Engineer: The target is a DUF4242 domain-containing protein from Natrialbaceae: MSEPELEDFLILRDLDEPLSGETFEAAAEGSVDAVQDLKDEGVGIRWVKSDVRTQQDGAVVGTVCHFQAEDEDTLYKHADRAGLPVTRIDRHGKTLANE

The starting nanobody, numbered sequentially, is: QVQLVESGGGPVEAGGSLRLSCAASGRTESIFWMAWFRQAPGKEREFLSVLNVVFKYISIADSVKGRFTMSRDPAKITVYLQMNGLKPEDTAVYYCAADTRPPGRNRDRPEEYDDWGQGTQVTVSS

This is the structural model for those sequences.
Amino acid sequence: MSEPELEDFLILRDLDEPLSGETFEAAAEGSVDAVQDLKDEGVGIRWVKSDVRTQQDGAVVGTVCHFQAEDEDTLYKHADRAGLPVTRIDRHGKTLANE
Amino acid sequence: QVQLVESGGGPVEAGGSLRLSCAASGRTESIFWMAWFRQAPGKEREFLSVLNVVFKYISIADSVKGRFTMSRDPAKITVYLQMNGLKPEDTAVYYCAADTRPPGRNRDRPEEYDDWGQGTQVTVSS
Repeated sequence: MSEPELEDFLILRDLDEPLSGETFEAAAEGSVDAVQDLKDEGVGIRWVKSDVRTQQDGAVVGTVCHFQAEDEDTLYKHADRAGLPVTRIDRHGKTLANE
Repeated sequence: QVQLVESGGGPVEAGGSLRLSCAASGRTESIFWMAWFRQAPGKEREFLSVLNVVFKYISIADSVKGRFTMSRDPAKITVYLQMNGLKPEDTAVYYCAADTRPPGRNRDRPEEYDDWGQGTQVTVSS
């Protein structure tokens, strides 16, 4: 049996107020657990990476997360379980890089 | 320990509104999750809504989305459940729950919460 084909998404998450890096990391542990929960239910989802957005002093203001998932609804389900905000979901296109 | 006290329940006519409050005290700085559940006679506790206190993210159960809204007092750990368009089937004891663990497991299950209030009765007449 083949696994369902996953699509690539970018998720913008804006926090209501800046958090220390330590507080953000502790609270964000829920994302890992939520991904595993969904996988255990047979839902196609994979967390590829997240880029953390910070102020000059290091306080976290949000993220840009790269996920692979069956659809957008899966990403909202993940966010609900992890307690994470979703500002916008876009499709992940190609990466442009200077190399 | 965290202590939770619900208030605001009572009798209401169908179509009416109520606002429930849950005030937290004790070690409130450790709270990650606050949630509302309800339990009708002879039924299991039903998830209604949950707040991630750190990220301020709120999730509402589909069964009450559009009628119930959860909110918080920014000055203290107090959460509210605004209930509009009440129906007789909303009659239940409404409970506030809290948990201090950050994991993002399925928060719609009562066993994921260590701290519970005594509950407040909501009775919706026809």

All structures and outcomes here come from computation, not from measurement.

The first candidate swaps the binder's asparagine 52 to serine, in CDR2. What happens?

Analyst: It ranks about the same, so the starting design remains the reference. Both side chains rest against the target's Gly83. Serine adds a hydrogen bond to that backbone, without a net benefit.

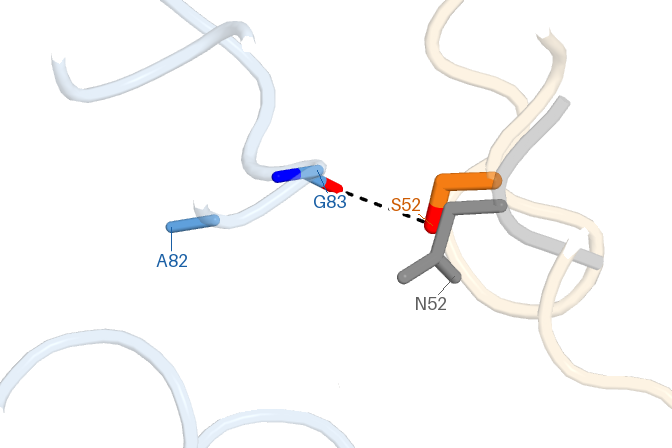
Asparagine 52 to serine near target Ala82 and Gly83, with the old side chain gray, the new orange and the target blue. Only one of the repeated predictions is pictured each time, with dashes for its possible hydrogen bonds; the description keeps to bonds found in a majority of the models.

Engineer: What about tryptophan 33 to phenylalanine, in CDR1?

Analyst: Predicted binding is far weaker. Trp33 lies against the target's Ala82 and Gly83, and the smaller ring may not reach them. No reliable complex emerges to confirm that.

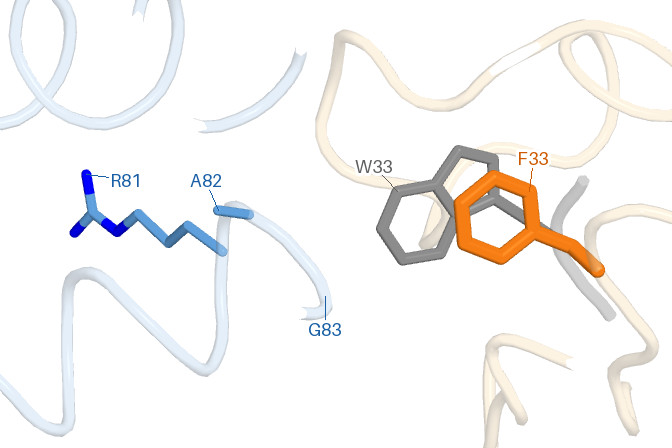
Tryptophan 33 to phenylalanine beside target Arg81, Ala82 and Gly83.

Engineer: And tyrosine 57 to histidine, in CDR2?

Analyst: That is expected to help, and it becomes the reference. Tyrosine hydrogen-bonds to the target's Asp80 and touches Gly83, Leu84 and Pro85. Histidine loses the Pro85 contact but keeps the Asp80 bond and adds one to Leu84's backbone. A compact ring with two nitrogens may suit these polar partners.

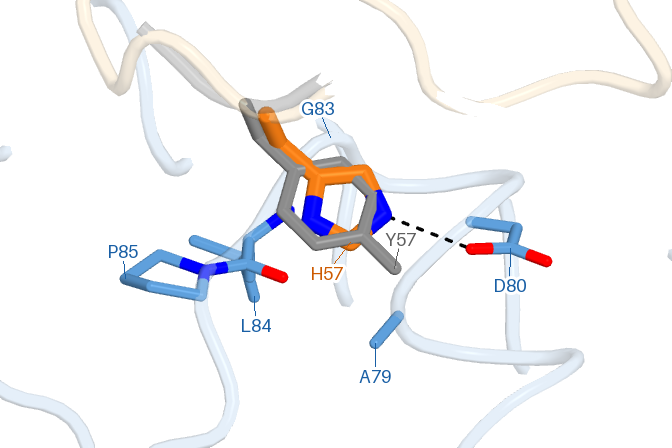
Tyrosine 57 to histidine near target Asp80, Gly83, Leu84 and Pro85.

Engineer: Suppose we combine phenylalanine 55 to tyrosine and lysine 56 to leucine in CDR2 with asparagine 106 to glutamate in CDR3.

Analyst: The candidate ranks far lower, with no dependable placement. In the reference, Phe55 fills a hydrophobic patch formed by the target's Leu15, Leu19, Phe24, Ala27, Ala28, Leu84 and Pro85. Lys56 forms a salt bridge with target Glu17, which leucine cannot do. Asn106 bonds through its backbone to target Asp37, whose charge could repel glutamate. No single swap can be blamed.

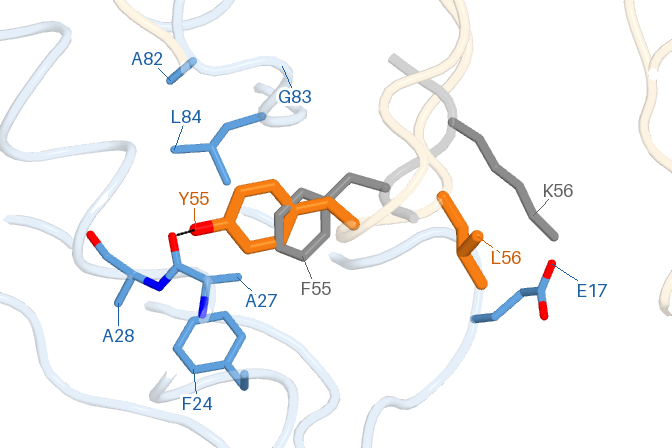
Phenylalanine 55 to tyrosine and lysine 56 to leucine near target Glu17, Phe24 and Leu84.

Engineer: How does phenylalanine 55 to aspartate fare?

Analyst: It is predicted to weaken binding greatly, and the binder's position becomes uncertain. Burying a carboxylate among the target's leucines and Phe24 probably means shedding water with no charged partner in return.

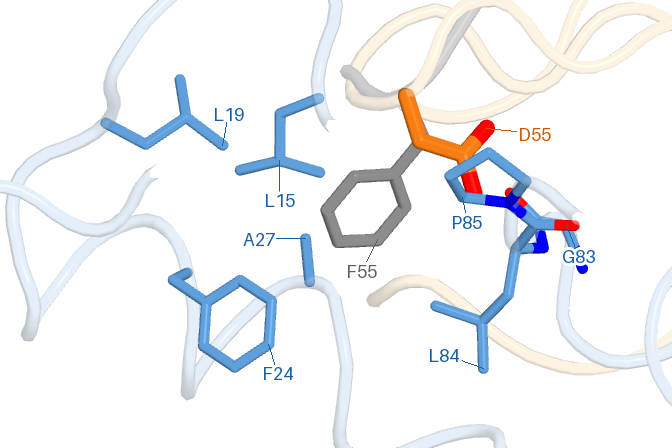
Phenylalanine 55 to aspartate, laid onto the earlier design's pose, near target Leu15, Phe24 and Leu84.

Engineer: What does arginine 105 to lysine do in CDR3?

Analyst: The ranking hardly moves, so the reference stays. Either residue only grazes the target's Asp37 and Arg81, and the positive charge is preserved. The binder's Lys56 gains a salt bridge to target Asp16, to no evident advantage.

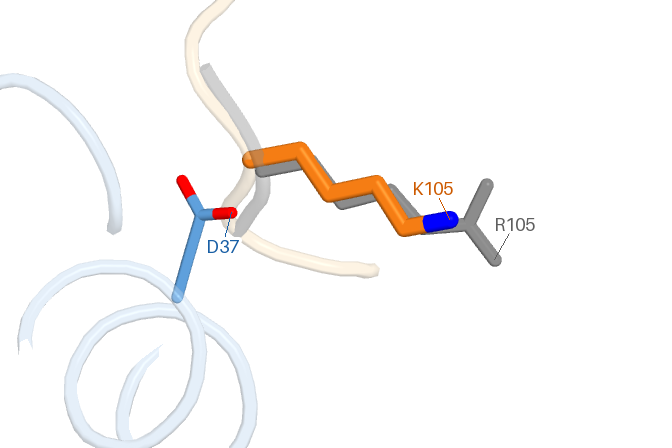
Arginine 105 to lysine beside target Asp37.

Engineer: And asparagine 52 to tryptophan?

Analyst: That is expected to hurt badly, with no trustworthy complex. Asparagine and serine both fit against the target's Gly83, so a double ring is probably too bulky there.

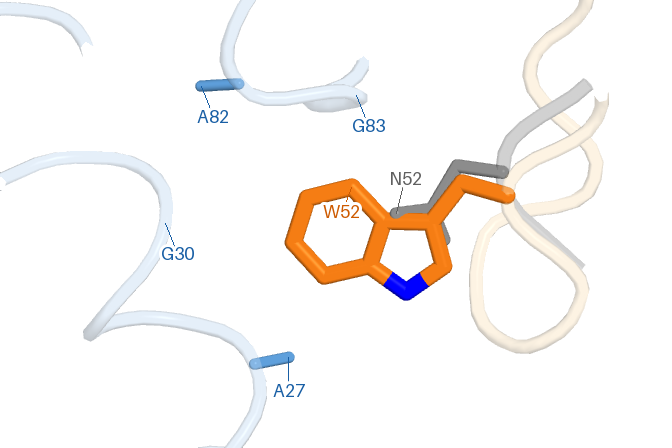
Asparagine 52 to tryptophan among target Ala27, Gly30, Ala82 and Gly83.

Engineer: What about serine 59 to glycine, in CDR2?

Analyst: It ranks far worse and cannot be placed with confidence. Ser59 touches only the target's Asp80, which hardly explains such a drop. Glycine might also loosen the binder's backbone.

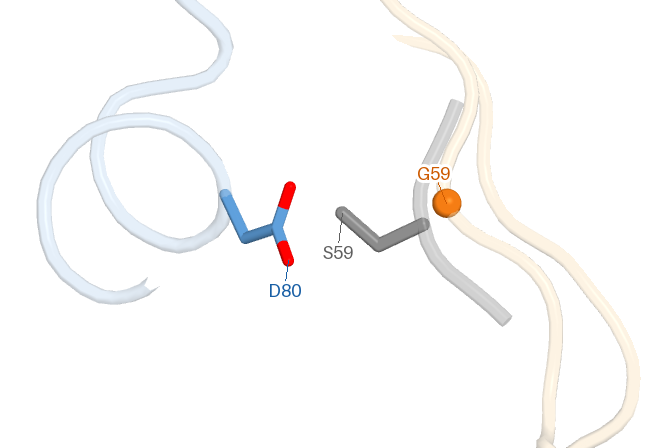
Serine 59 to glycine beside target Asp80.

Engineer: How about phenylalanine 55 to methionine?

Analyst: Predicted binding is weaker. Methionine still reaches the target's Leu15, Phe24, Ala27, Leu84 and Pro85, but loses Leu19, Ala28 and Gly83. A flexible chain seems to fill the patch less completely than a flat ring. The binder's Gly104 also loses its backbone bond to target Ala34.

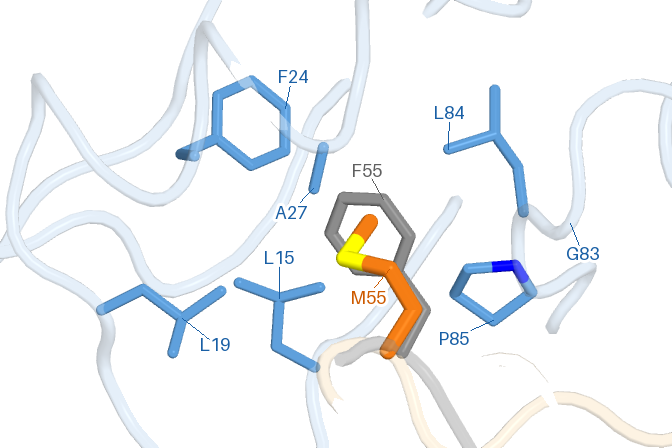
Phenylalanine 55 to methionine near target Leu15, Leu19, Phe24 and Leu84.

Engineer: And phenylalanine 55 to leucine?

Analyst: This one ranks much lower, without a credible binding arrangement. Leucine is hydrophobic too, but its short, branched shape may fail to span the patch.

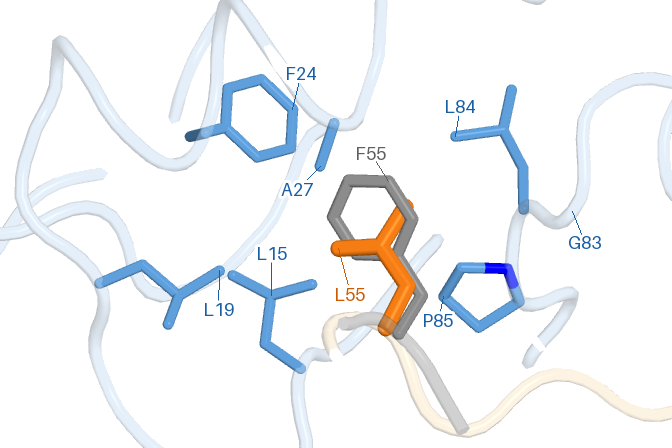
Phenylalanine 55 to leucine near target Leu19, Phe24 and Leu84.

Engineer: Now take asparagine 52 to glutamine, phenylalanine 55 to histidine and serine 59 to isoleucine together.

Analyst: They are predicted to weaken binding sharply, and the complex is uncertain. A polar ring in the hydrophobic patch is one suspect, but longer or bulkier residues beside the target's Gly83 and Asp80 could also contribute.

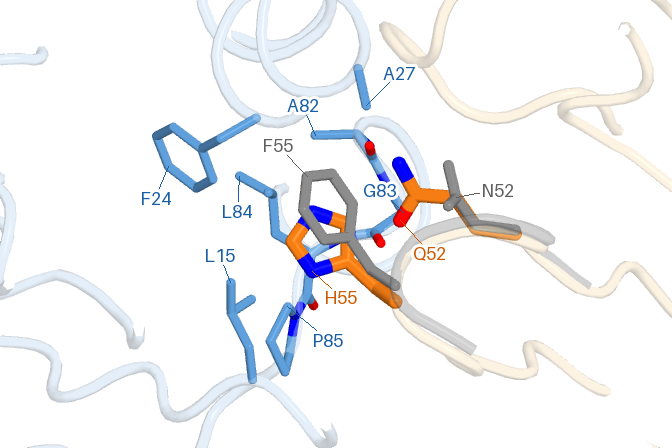
Phenylalanine 55 to histidine and asparagine 52 to glutamine, laid onto the earlier design's pose, near target Phe24, Gly83 and Leu84.

Engineer: What happens with tryptophan 33 to tyrosine?

Analyst: It ranks worse. Where tryptophan lies against the target's Ala82 and Gly83, tyrosine only brushes Ala82. The binder's Gly104 and Asn106 also lose contact with target Ala34 and Arg81 respectively, suggesting that position 33 influences how CDR3 sits.

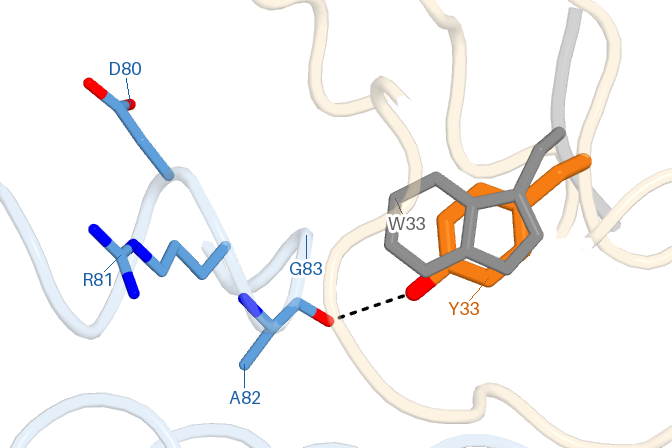
Tryptophan 33 to tyrosine beside target Arg81, Ala82 and Gly83.

Engineer: And phenylalanine 55 to tyrosine on its own?

Analyst: It is expected to hurt. Tyrosine gains a hydrogen bond to the backbone of target Ala27 but loses Leu15, Phe24, Ala28 and Pro85. The binder's Phe32, Trp33 and Val54 lose contacts too. Accommodating the hydroxyl apparently shifts the ring away from much of the patch.

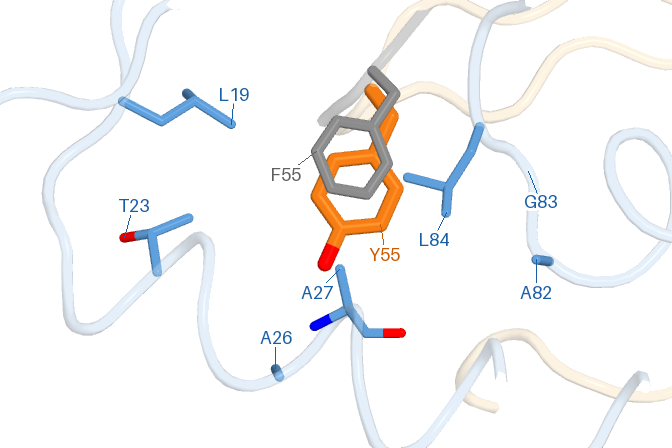
Phenylalanine 55 to tyrosine near target Leu19, Ala27, Gly83 and Leu84.

Engineer: What about valine 54 to arginine, in CDR2?

Analyst: Predicted binding is much weaker, with no settled pose. Val54 sits against the target's Ala27, at the edge of the hydrophobic patch, where a long, charged side chain probably fits poorly.

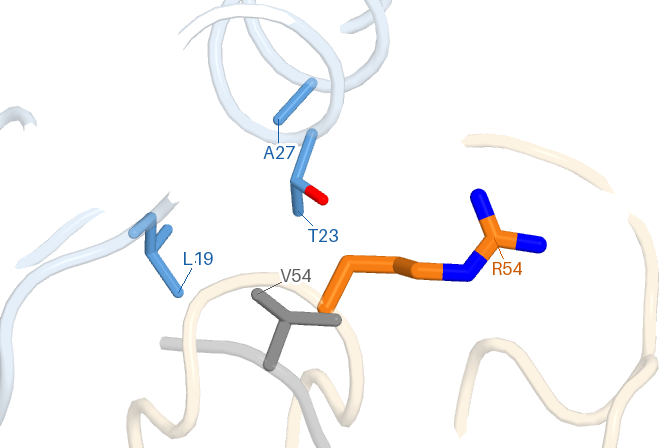
Valine 54 to arginine near target Leu19, Thr23 and Ala27.

Engineer: How does phenylalanine 55 to tryptophan compare?

Analyst: It ranks far lower, and no convincing complex forms. Tryptophan stays aromatic, but may be too wide for the space between the target's Phe24, Ala27 and Leu84.

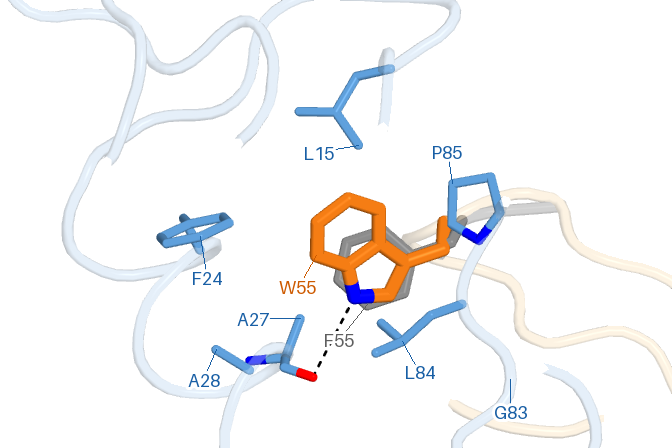
Phenylalanine 55 to tryptophan near target Phe24, Ala27 and Leu84.

Engineer: Consider asparagine 52 to serine and serine 59 to leucine, plus glycine 104 to arginine in CDR3.

Analyst: The combination ranks worse. Ser52 again bonds to the target's Gly83, and Leu59 keeps touching Asp80. Arg104 meets target Asp33, but the backbone bonds from binder positions 104 and 106 to target Ala34 and Asp37 disappear. Since Ser52 alone was neutral earlier, the other two are likelier causes.

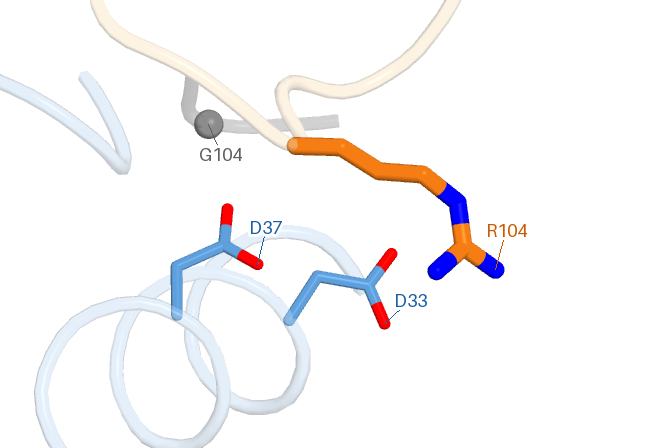
Glycine 104 to arginine near target Asp33 and Asp37, with the old binder laid onto the new pose.

Engineer: And valine 54 to leucine?

Analyst: That is predicted to weaken binding. The side chain trades the target's Ala27 for Leu19 and Thr23, while the binder's Phe32, Trp33 and Phe55 lose target Ala27, Ala82 and Ala28 respectively. The extra length may nudge its neighbors away.

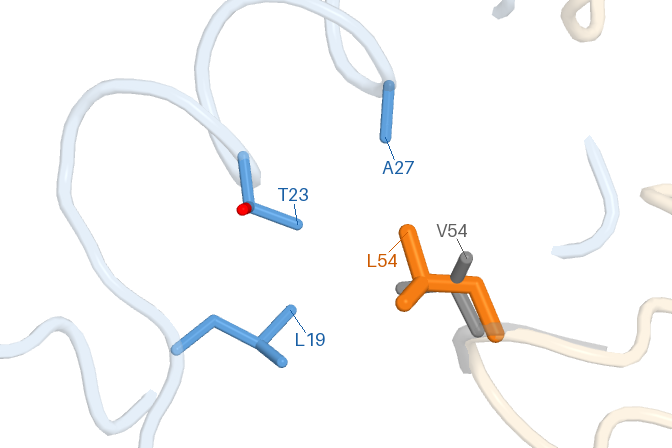
Valine 54 to leucine near target Leu19, Thr23 and Ala27.

Engineer: What about phenylalanine 32 to leucine and tryptophan 33 to methionine in CDR1, with threonine 100 to arginine in CDR3?

Analyst: This candidate ranks far higher and becomes the reference. Position 32 moves from the target's Ala27 to Ala26, Met33 gives up tryptophan's contacts, and position 100 has no stable target contact before or after. The binder's Asn52 now hydrogen-bonds to the backbones of target Ala27, Ala82 and Gly83, though His57 loses both its hydrogen bonds. Slimmer CDR1 residues may let the binder settle differently, but no swap can be credited alone.

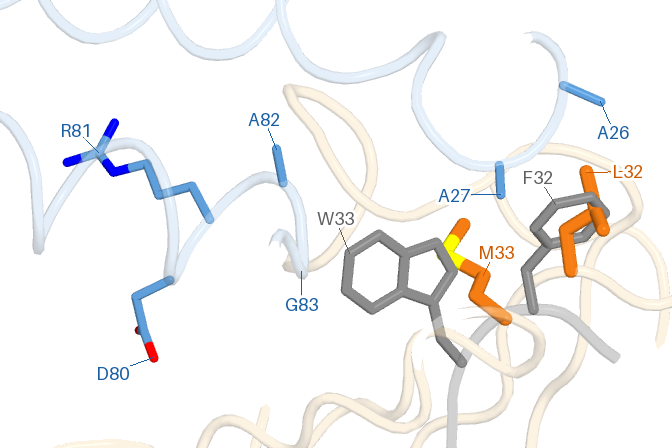
Tryptophan 33 to methionine and phenylalanine 32 to leucine near target Ala26, Ala27, Ala82 and Gly83.

Engineer: Which design is best overall?

Analyst: That one, carrying Leu32, Met33, His57 and Arg100. It ranks far above the start, with a confidently modelled interface: QVQLVESGGGPVEAGGSLRLSCAASGRTESILMMAWFRQAPGKEREFLSVLNVVFKHISIADSVKGRFTMSRDPAKITVYLQMNGLKPEDTAVYYCAADRRPPGRNRDRPEEYDDWGQGTQVTVSS

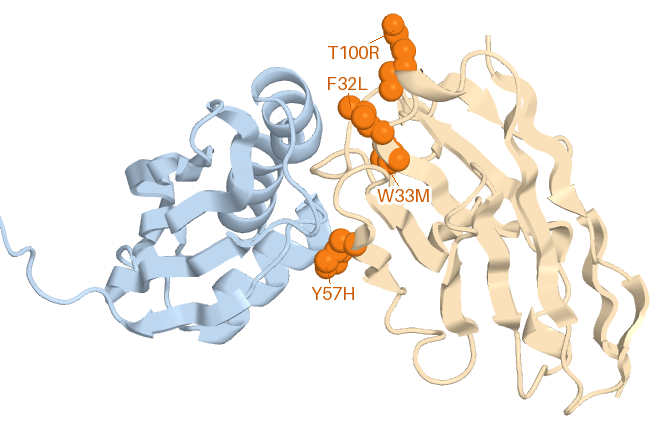
The final complex, with the target pale blue, the binder pale orange and side chains that differ from the start as orange spheres.

Engineer: So what does this target want from a binder?

Analyst: The predictions favor CDR2 as the anchor, with Phe55 in the target's hydrophobic patch around Leu19, Phe24 and Leu84. Every replacement tried there ranks lower. Beside it, they favor compact Val54 and a small polar residue at 52, where asparagine can bond to exposed target backbone. His57 and Ser59 meet target Asp80.

Positive charges suit the acidic surroundings. In the final model, the binder's Lys56 pairs with target Glu17, Arg105 with Asp37 and Asp40, and Arg107 with Asp80, despite the like charge of nearby target Arg81. The binder's Pro102 and Pro103 add packing, and Gly104 bonds backbone to backbone with target Arg81.

The predictions argue against bulk at 52, longer side chains at 54, charge at 55 and glycine at 59. At 33, smaller aromatic rings fare poorly, while methionine is favored in the company of Leu32 and Arg100.